User: The target is a carbonic anhydrase from Methanococcoides: MEGRPYSVYVGERVSIAHQSQIHGPAAVCDDAFLAMQTLVFNANVGKGSVLEPKSGAFGVDIPENRYVPAGMMITKQEDADALPEIFEGYFFEKTNRDVVSVNIELAKGYREKSEK

The starting binder is a nanobody: QVQLVESGGGLVQPGGSLRLSCAASRSITDNDFVGWYRQAPGKERESVASHIVGRSPGYADSVKGRFTISRDNAKNTVYLQMNSLKPEDTAVYYCTTWIARTMRRSWGQGTQVTVSS

This is the structural model for those sequences.
């Protein structure tokens, strides 16, 4: 975590769904997905990782390419390190890409409309 | 904690089949993770087949269509059916679980699979 003690970093192609909160010092790295009602509190979420609905990370570093099951709060680093890896066919595997793709199409549509 | 014991490895010719078994010391239930990983000499351990109980399983691209993960609830046993084996499948295969209620990851001891002509 680089920068000021209470800063929040959000990487590229990150989606954060409704009612989620990030409280610094924190980082949510490239391609991560925070589903609804998730919490990142003084924690880092590694590249491509997923916080399922109502899950969270408190004072830990979530390694890359992992998921936190719905309703689970990770508070110990050993528990973070033990999380299962995302695999092809995982339910939320492509959710972030789908959300990012839709937002790009919407932005393009608005731009084209306003240029008329 | 879950104790895991693999069996069923061995030497097989290319194109052959093996079924690996992983006996678990306790029941594996919904939202738990089970998987098979492998490690060839000089390489990092890699995921082969993964299954979140109650959901569809997933497979590494290199084994899709050839390998199938399954479970026998009555025996607390996880299987990996390996068909059309290739020399590049040669590795130590590890069974692993992650139990959601305890957040504990467990690994088996590994079983050697050697595919050689």

How does it sit?

Expert: All structures and outcomes here are computed, not measured, and numbering is sequential along each chain, not an antibody scheme.

The nanobody covers mostly loops and strands. Its F33, S50 and I52 gather around target F87. In CDR3, W98 lies against target P69, M72, A82, L83 and P84, with M103 nearby. Binder R55, K64 and R105 form salt bridges with target E52, E88 and E85 respectively. Each candidate is compared with the parent, the best design so far.

User: Does S to R at position 50, with Y to H at 59, weaken binding?

Expert: Yes, sharply, in the prediction. In the parent's CDR2, S50 rests on target F87 and Y59 grazes target E88. The candidate has no reliable pose. Arginine may crowd F87, but neither replacement is isolated.

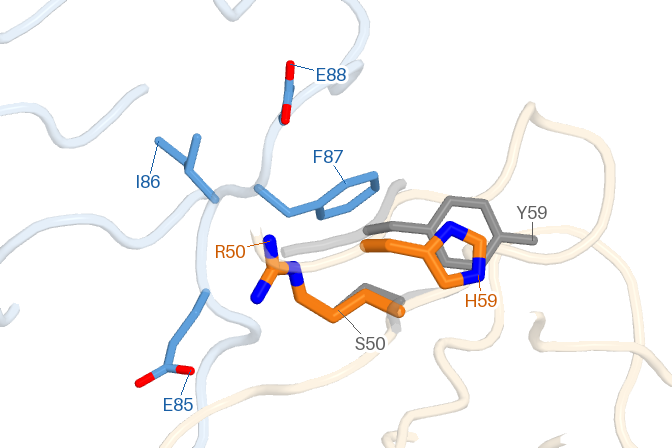
Positions 50 (S to R) and 59 (Y to H) near target F87 and E88, with old side chains gray, new ones orange and target residues blue. Only one of the repeated predictions is pictured each time, with dashes for its possible hydrogen bonds; the text follows the consensus of the predictions, so the two can differ.

User: Is binding better after M to R at position 103, or not?

Expert: Better, as modelled. Methionine touches target M72, I74 and D79. Arginine gives up I74 but adds a salt bridge to D79 and a hydrogen bond to the target's M73 backbone. Its long stem and charged tip seem to suit this partly greasy, partly acidic patch. This becomes the parent.

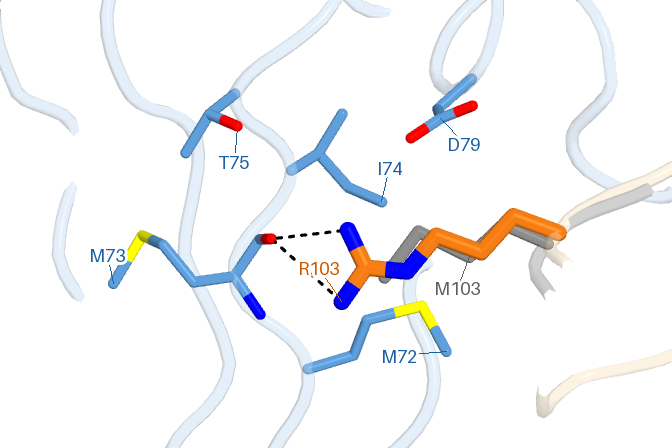
M to R at 103, beside target M72, M73 and D79.

User: Is complex formation favoured or disfavoured by R to D at position 55 with R to A at 103?

Expert: Strongly disfavoured, the prediction says. No dependable pose emerges. The replacements remove salt bridges to target E52 and D79, and aspartate might repel E52, though their shares are unknown.

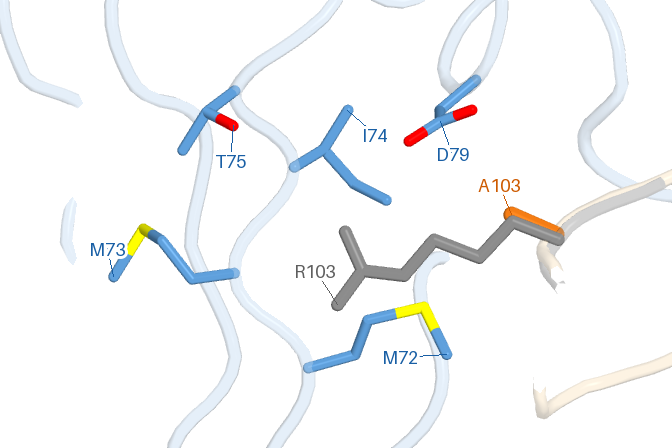
R to A at 103 on the parent's pose, near target M72 and D79.

User: Does the variant with T to S at position 29 and R to L at 103 enhance binding?

Expert: No, predicted binding falls steeply, leaving the placement uncertain. T29, in CDR1, has no steady target contact, so suspicion falls on leucine, which cannot pair with target D79.

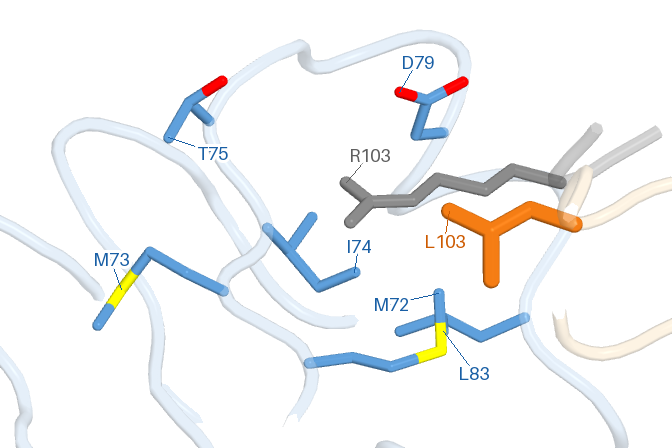
R to L at 103, near target M72 and D79.

User: Does F to M at position 33, with W to H at 98, weaken binding?

Expert: Yes, heavily, as computed, with no convincing pose. F33 in CDR1 covers target P84 and F87, while W98 fills the neighbouring nonpolar patch and hydrogen-bonds to the target's A82 backbone. Losing either broad ring could be responsible.

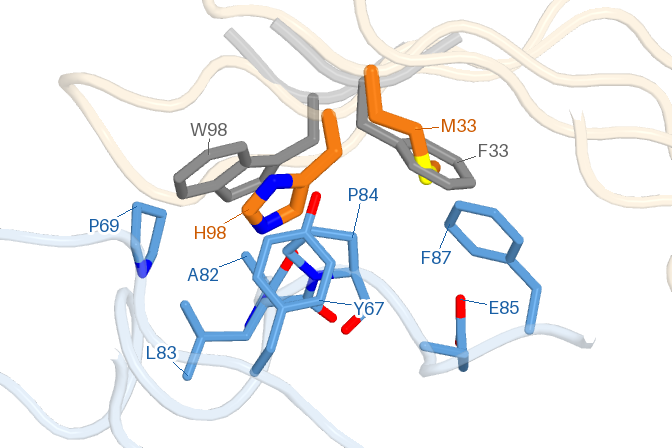
W to H at 98 and F to M at 33 on the parent's pose, near target P69, P84 and F87.

User: Is binding better after R to I at position 105?

Expert: No, it is predicted to be much worse. The parent's R105 pairs with target E85, whereas this candidate finds no settled position. The lost charge or the greasy, branched side chain might explain it.

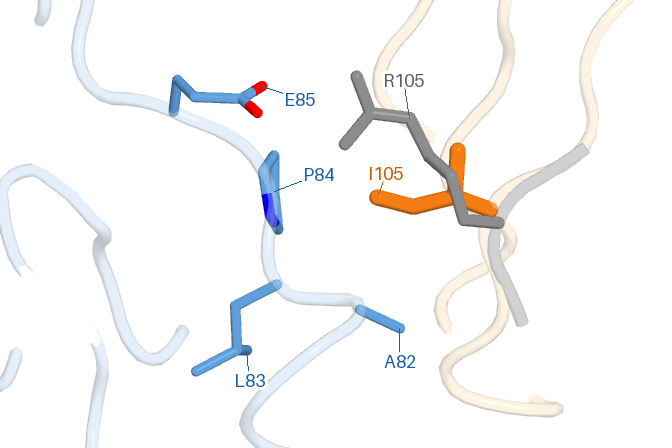
R to I at 105 on the parent's pose, near target A82 and E85.

User: Is complex formation favoured by G to T at position 58?

Expert: It is heavily disfavoured in the model, which cannot place it confidently. G58 only skims target F87 and E88. Perhaps CDR2 needs glycine's small size or backbone freedom here.

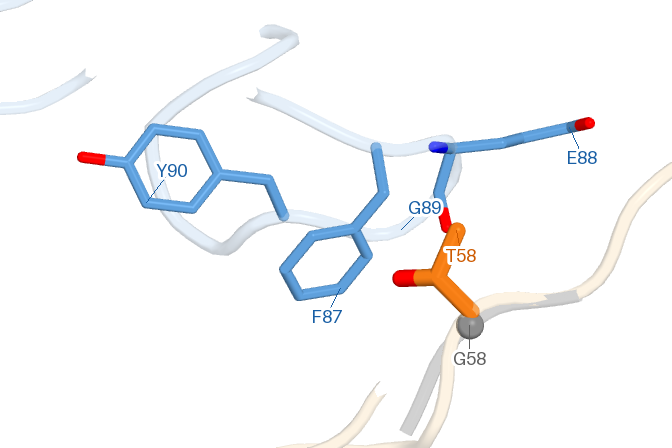
G to T at 58 on the parent's pose, near target F87 and E88.

User: Does R to S at position 105 enhance binding?

Expert: No, predicted binding is about unaltered, so the parent stays. Serine drops the bridge to target E85 and just brushes target A82. That bridge looks dispensable, suggesting that isoleucine's problem is its shape or greasiness.

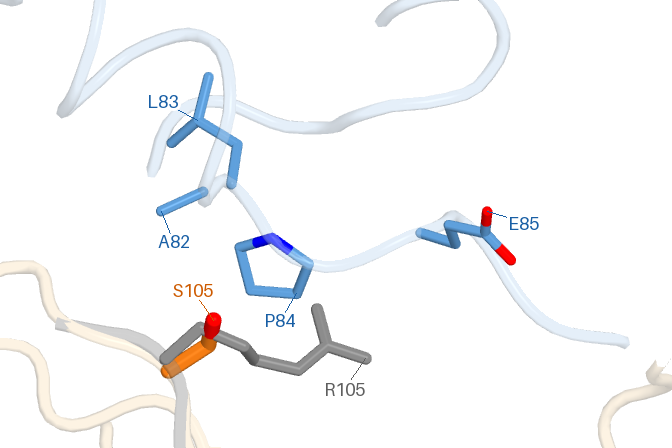
R to S at 105, near target A82 and E85.

User: Does R to Q at position 103 weaken binding?

Expert: Yes, greatly, by prediction, and no trustworthy pose remains. Glutamine can donate hydrogen bonds, but it is shorter and cannot form a salt bridge with target D79. Polarity alone seems insufficient.

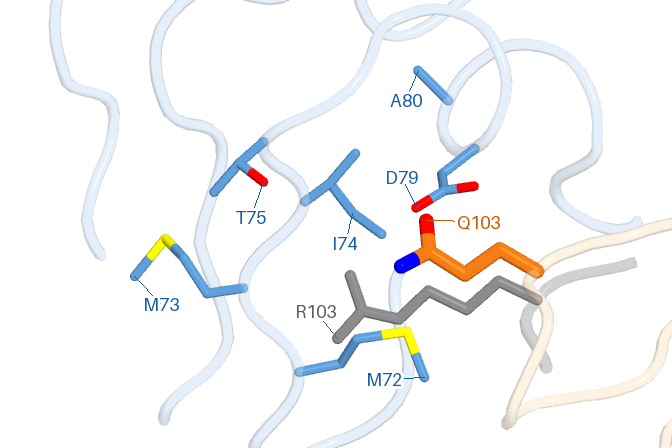
R to Q at 103 on the parent's pose, near target M73 and D79.

User: Is binding better after A to D at position 100, or not?

Expert: It is expected to be far worse, with no clear docking. A100 in CDR3 lightly touches target M72, and a charge beside that nonpolar side chain is probably costly.

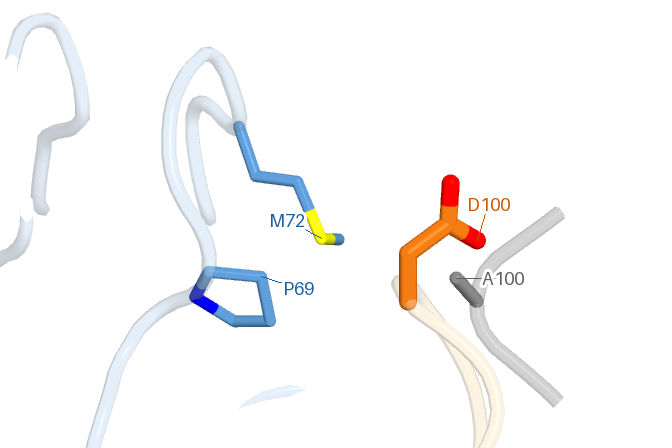
A to D at 100, near target P69 and M72.

User: Is complex formation favoured or disfavoured by G to Y at position 58 with R to M at 105?

Expert: Strongly disfavoured, as computed, and the pose is unresolved. Tyrosine adds bulk where glycine skims target F87, and methionine puts a nonpolar group by target E85. Either could hurt.

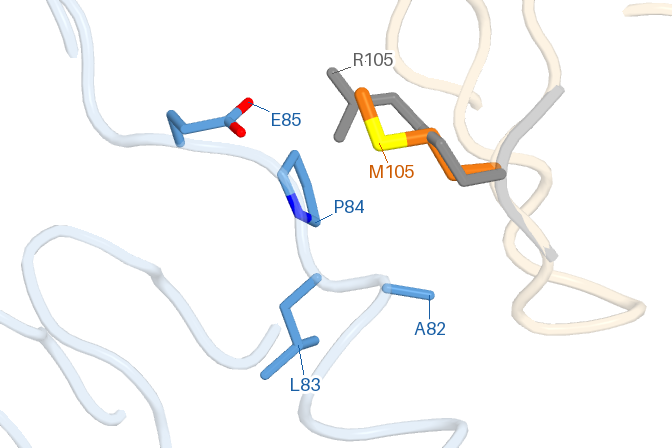
R to M at 105 on the parent's pose, near target A82 and E85.

User: Does F to S at position 33 enhance binding?

Expert: No, it greatly reduces modelled binding, and no firm pose survives. Serine is presumably too small to cover target P84 and F87 as the ring does.

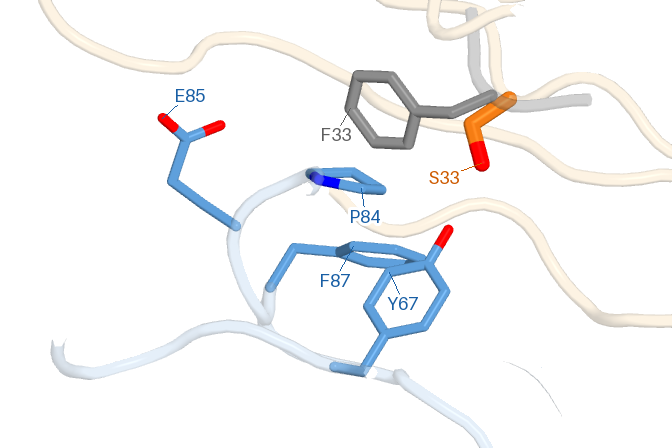
F to S at 33 on the parent's pose, near target P84 and F87.

User: Does I to F at position 52, with R to K at 103, weaken binding?

Expert: Yes, substantially, in the prediction. I52 touches target Y67, F87 and Y90, but phenylalanine keeps only Y67. Lysine lies against target M72, I74 and D79 without arginine's salt bridge or backbone bond, despite its charge. Binder D61 gains contact with target E88, but losses at either replaced position may outweigh that.

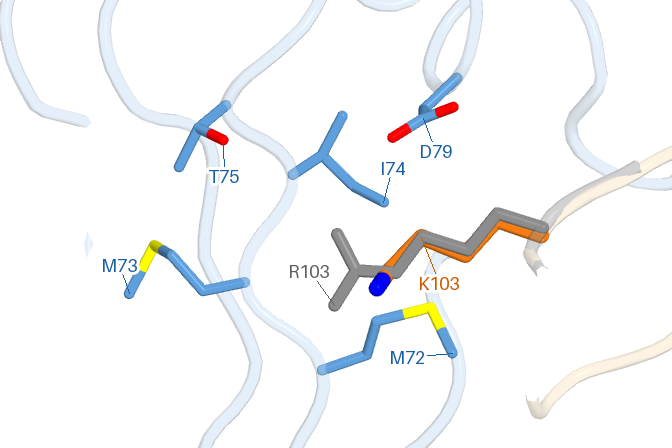
R to K at 103, near target M72, I74 and D79.

User: Is binding better after R to L at position 103 alone?

Expert: No, predicted binding is far worse, without a credible pose. Leucine cannot make arginine's bonds to target D79 and M73, and this replacement suffices to explain the earlier result with serine at 29.

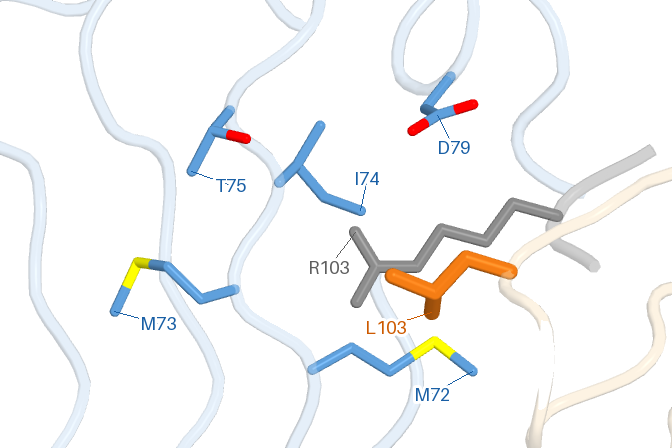
R to L at 103, beside target M73 and D79.

User: Is complex formation favoured by R to L at position 103 with R to E at 104?

Expert: It is again strongly disfavoured in the model, with no stable placement. Binder R104 has no lasting target contact. Since leucine alone does similar damage, glutamate's own effect is hidden.

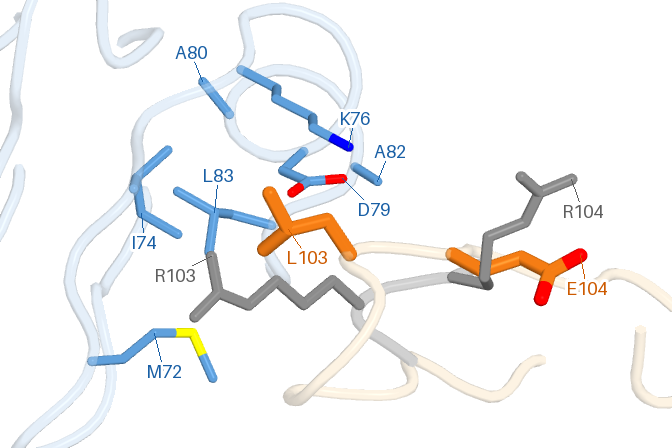
R to L at 103 and R to E at 104 on the parent's pose, near target K76 and D79.

User: Does the variant with F to Y at position 33 and P to T at 57 enhance binding?

Expert: Yes, it enhances predicted binding and becomes the parent. Tyrosine retains the ring contact with target P84 and F87. Threonine, like proline, grazes target F87, and also brushes G89. Binder S56 now rests on target F87, and binder R105 on target A82. Removing proline may let CDR2 settle closer, but neither replacement can take sole credit.

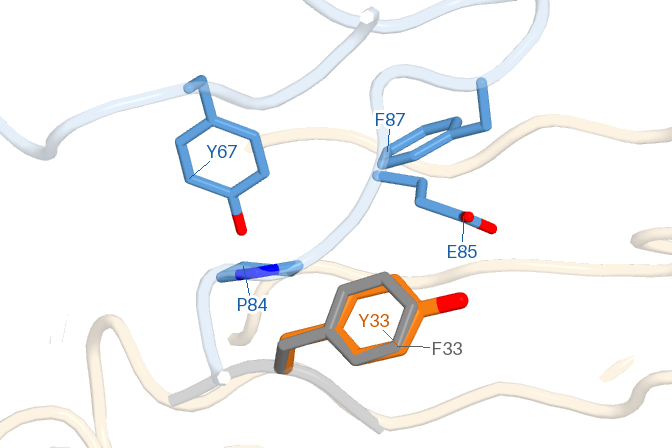
F to Y at 33, beside target P84 and F87.

User: Does R to Y at position 103 weaken binding?

Expert: Yes, markedly, as modelled. Tyrosine touches target M72, I74 and D79 but loses the salt bridge and the bond to the M73 backbone. Filling the space apparently cannot substitute for them.

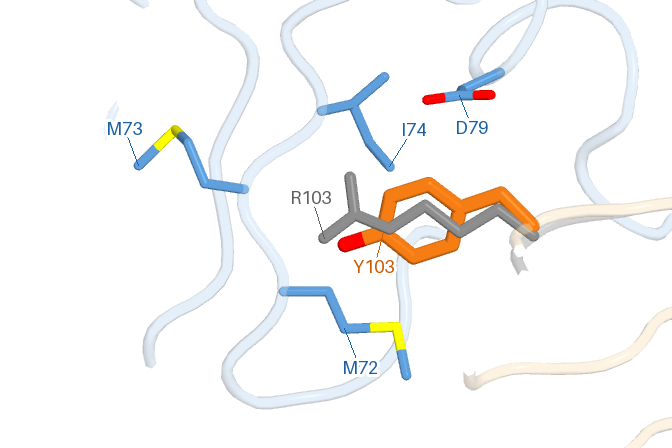
R to Y at 103, near target M72, I74 and D79.

User: Is binding better after R to F at position 105, or not?

Expert: Much worse, by prediction, with no assured pose. Arginine leans on target A82 in this parent. Phenylalanine echoes isoleucine, suggesting that bulky nonpolar groups fit poorly here.

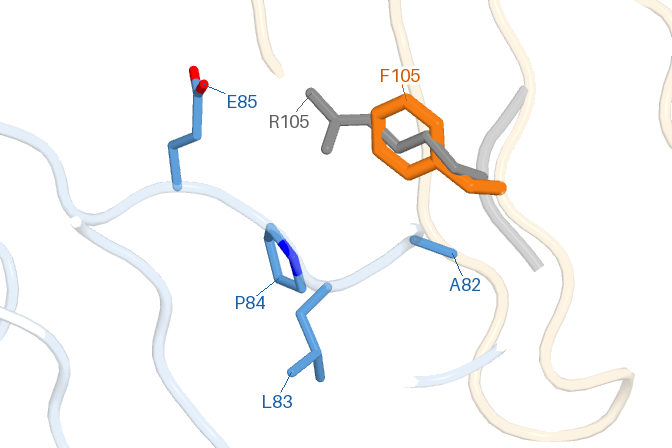
R to F at 105 on the parent's pose, near target A82 and E85.

User: Is complex formation favoured or disfavoured by I to L at position 52 with Y to L at 59?

Expert: Disfavoured, as computed. L52 keeps target Y67 and F87 but loses Y90. L59 only grazes target E88, where Y59 makes a backbone-to-backbone hydrogen bond, and binder S56 leaves target F87. CDR2 seems to loosen, through either replacement or both.

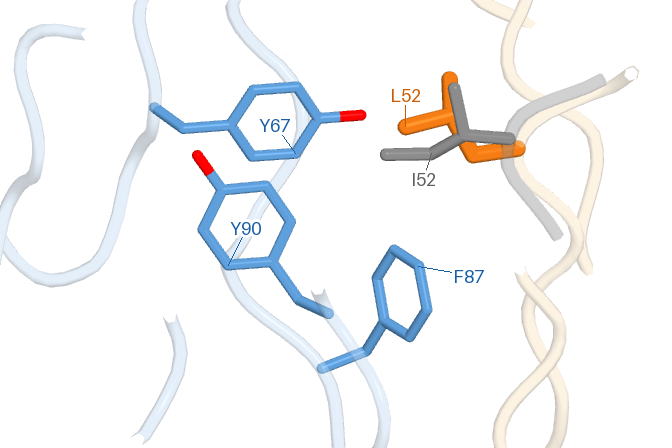
I to L at 52, near target Y67, F87 and Y90.

User: Which design is best overall, and what does this target want?

Expert: The best carries M to R at position 103, F to Y at 33 and P to T at 57: QVQLVESGGGLVQPGGSLRLSCAASRSITDNDYVGWYRQAPGKERESVASHIVGRSTGYADSVKGRFTISRDNAKNTVYLQMNSLKPEDTAVYYCTTWIARTRRRSWGQGTQVTVSS

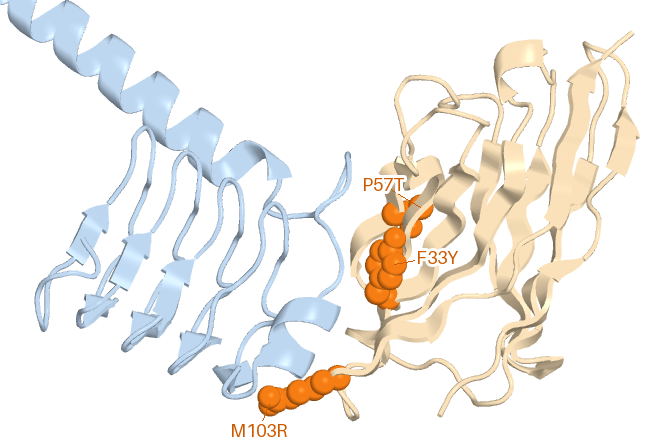
The final complex, with the target pale blue, the binder pale orange and changed side chains as orange spheres.

It is predicted to bind far better than the start, with a confidently modelled interface.

The predictions favor arginine at binder position 103, reaching target D79 and the M73 backbone, and an aromatic ring at 33 over target P84 and F87. They support keeping W98 on its nonpolar patch, I52 among the target's aromatic rings, S50 by target F87, R55 by target E52 and Y59 by target E88, although these are only changed in pairs. Threonine at 57 is favored in company with tyrosine at 33.

Position 105 tolerates arginine or serine. The predictions argue against bulky nonpolar residues there, against replacing G58, and against an acid at 100 beside target M72.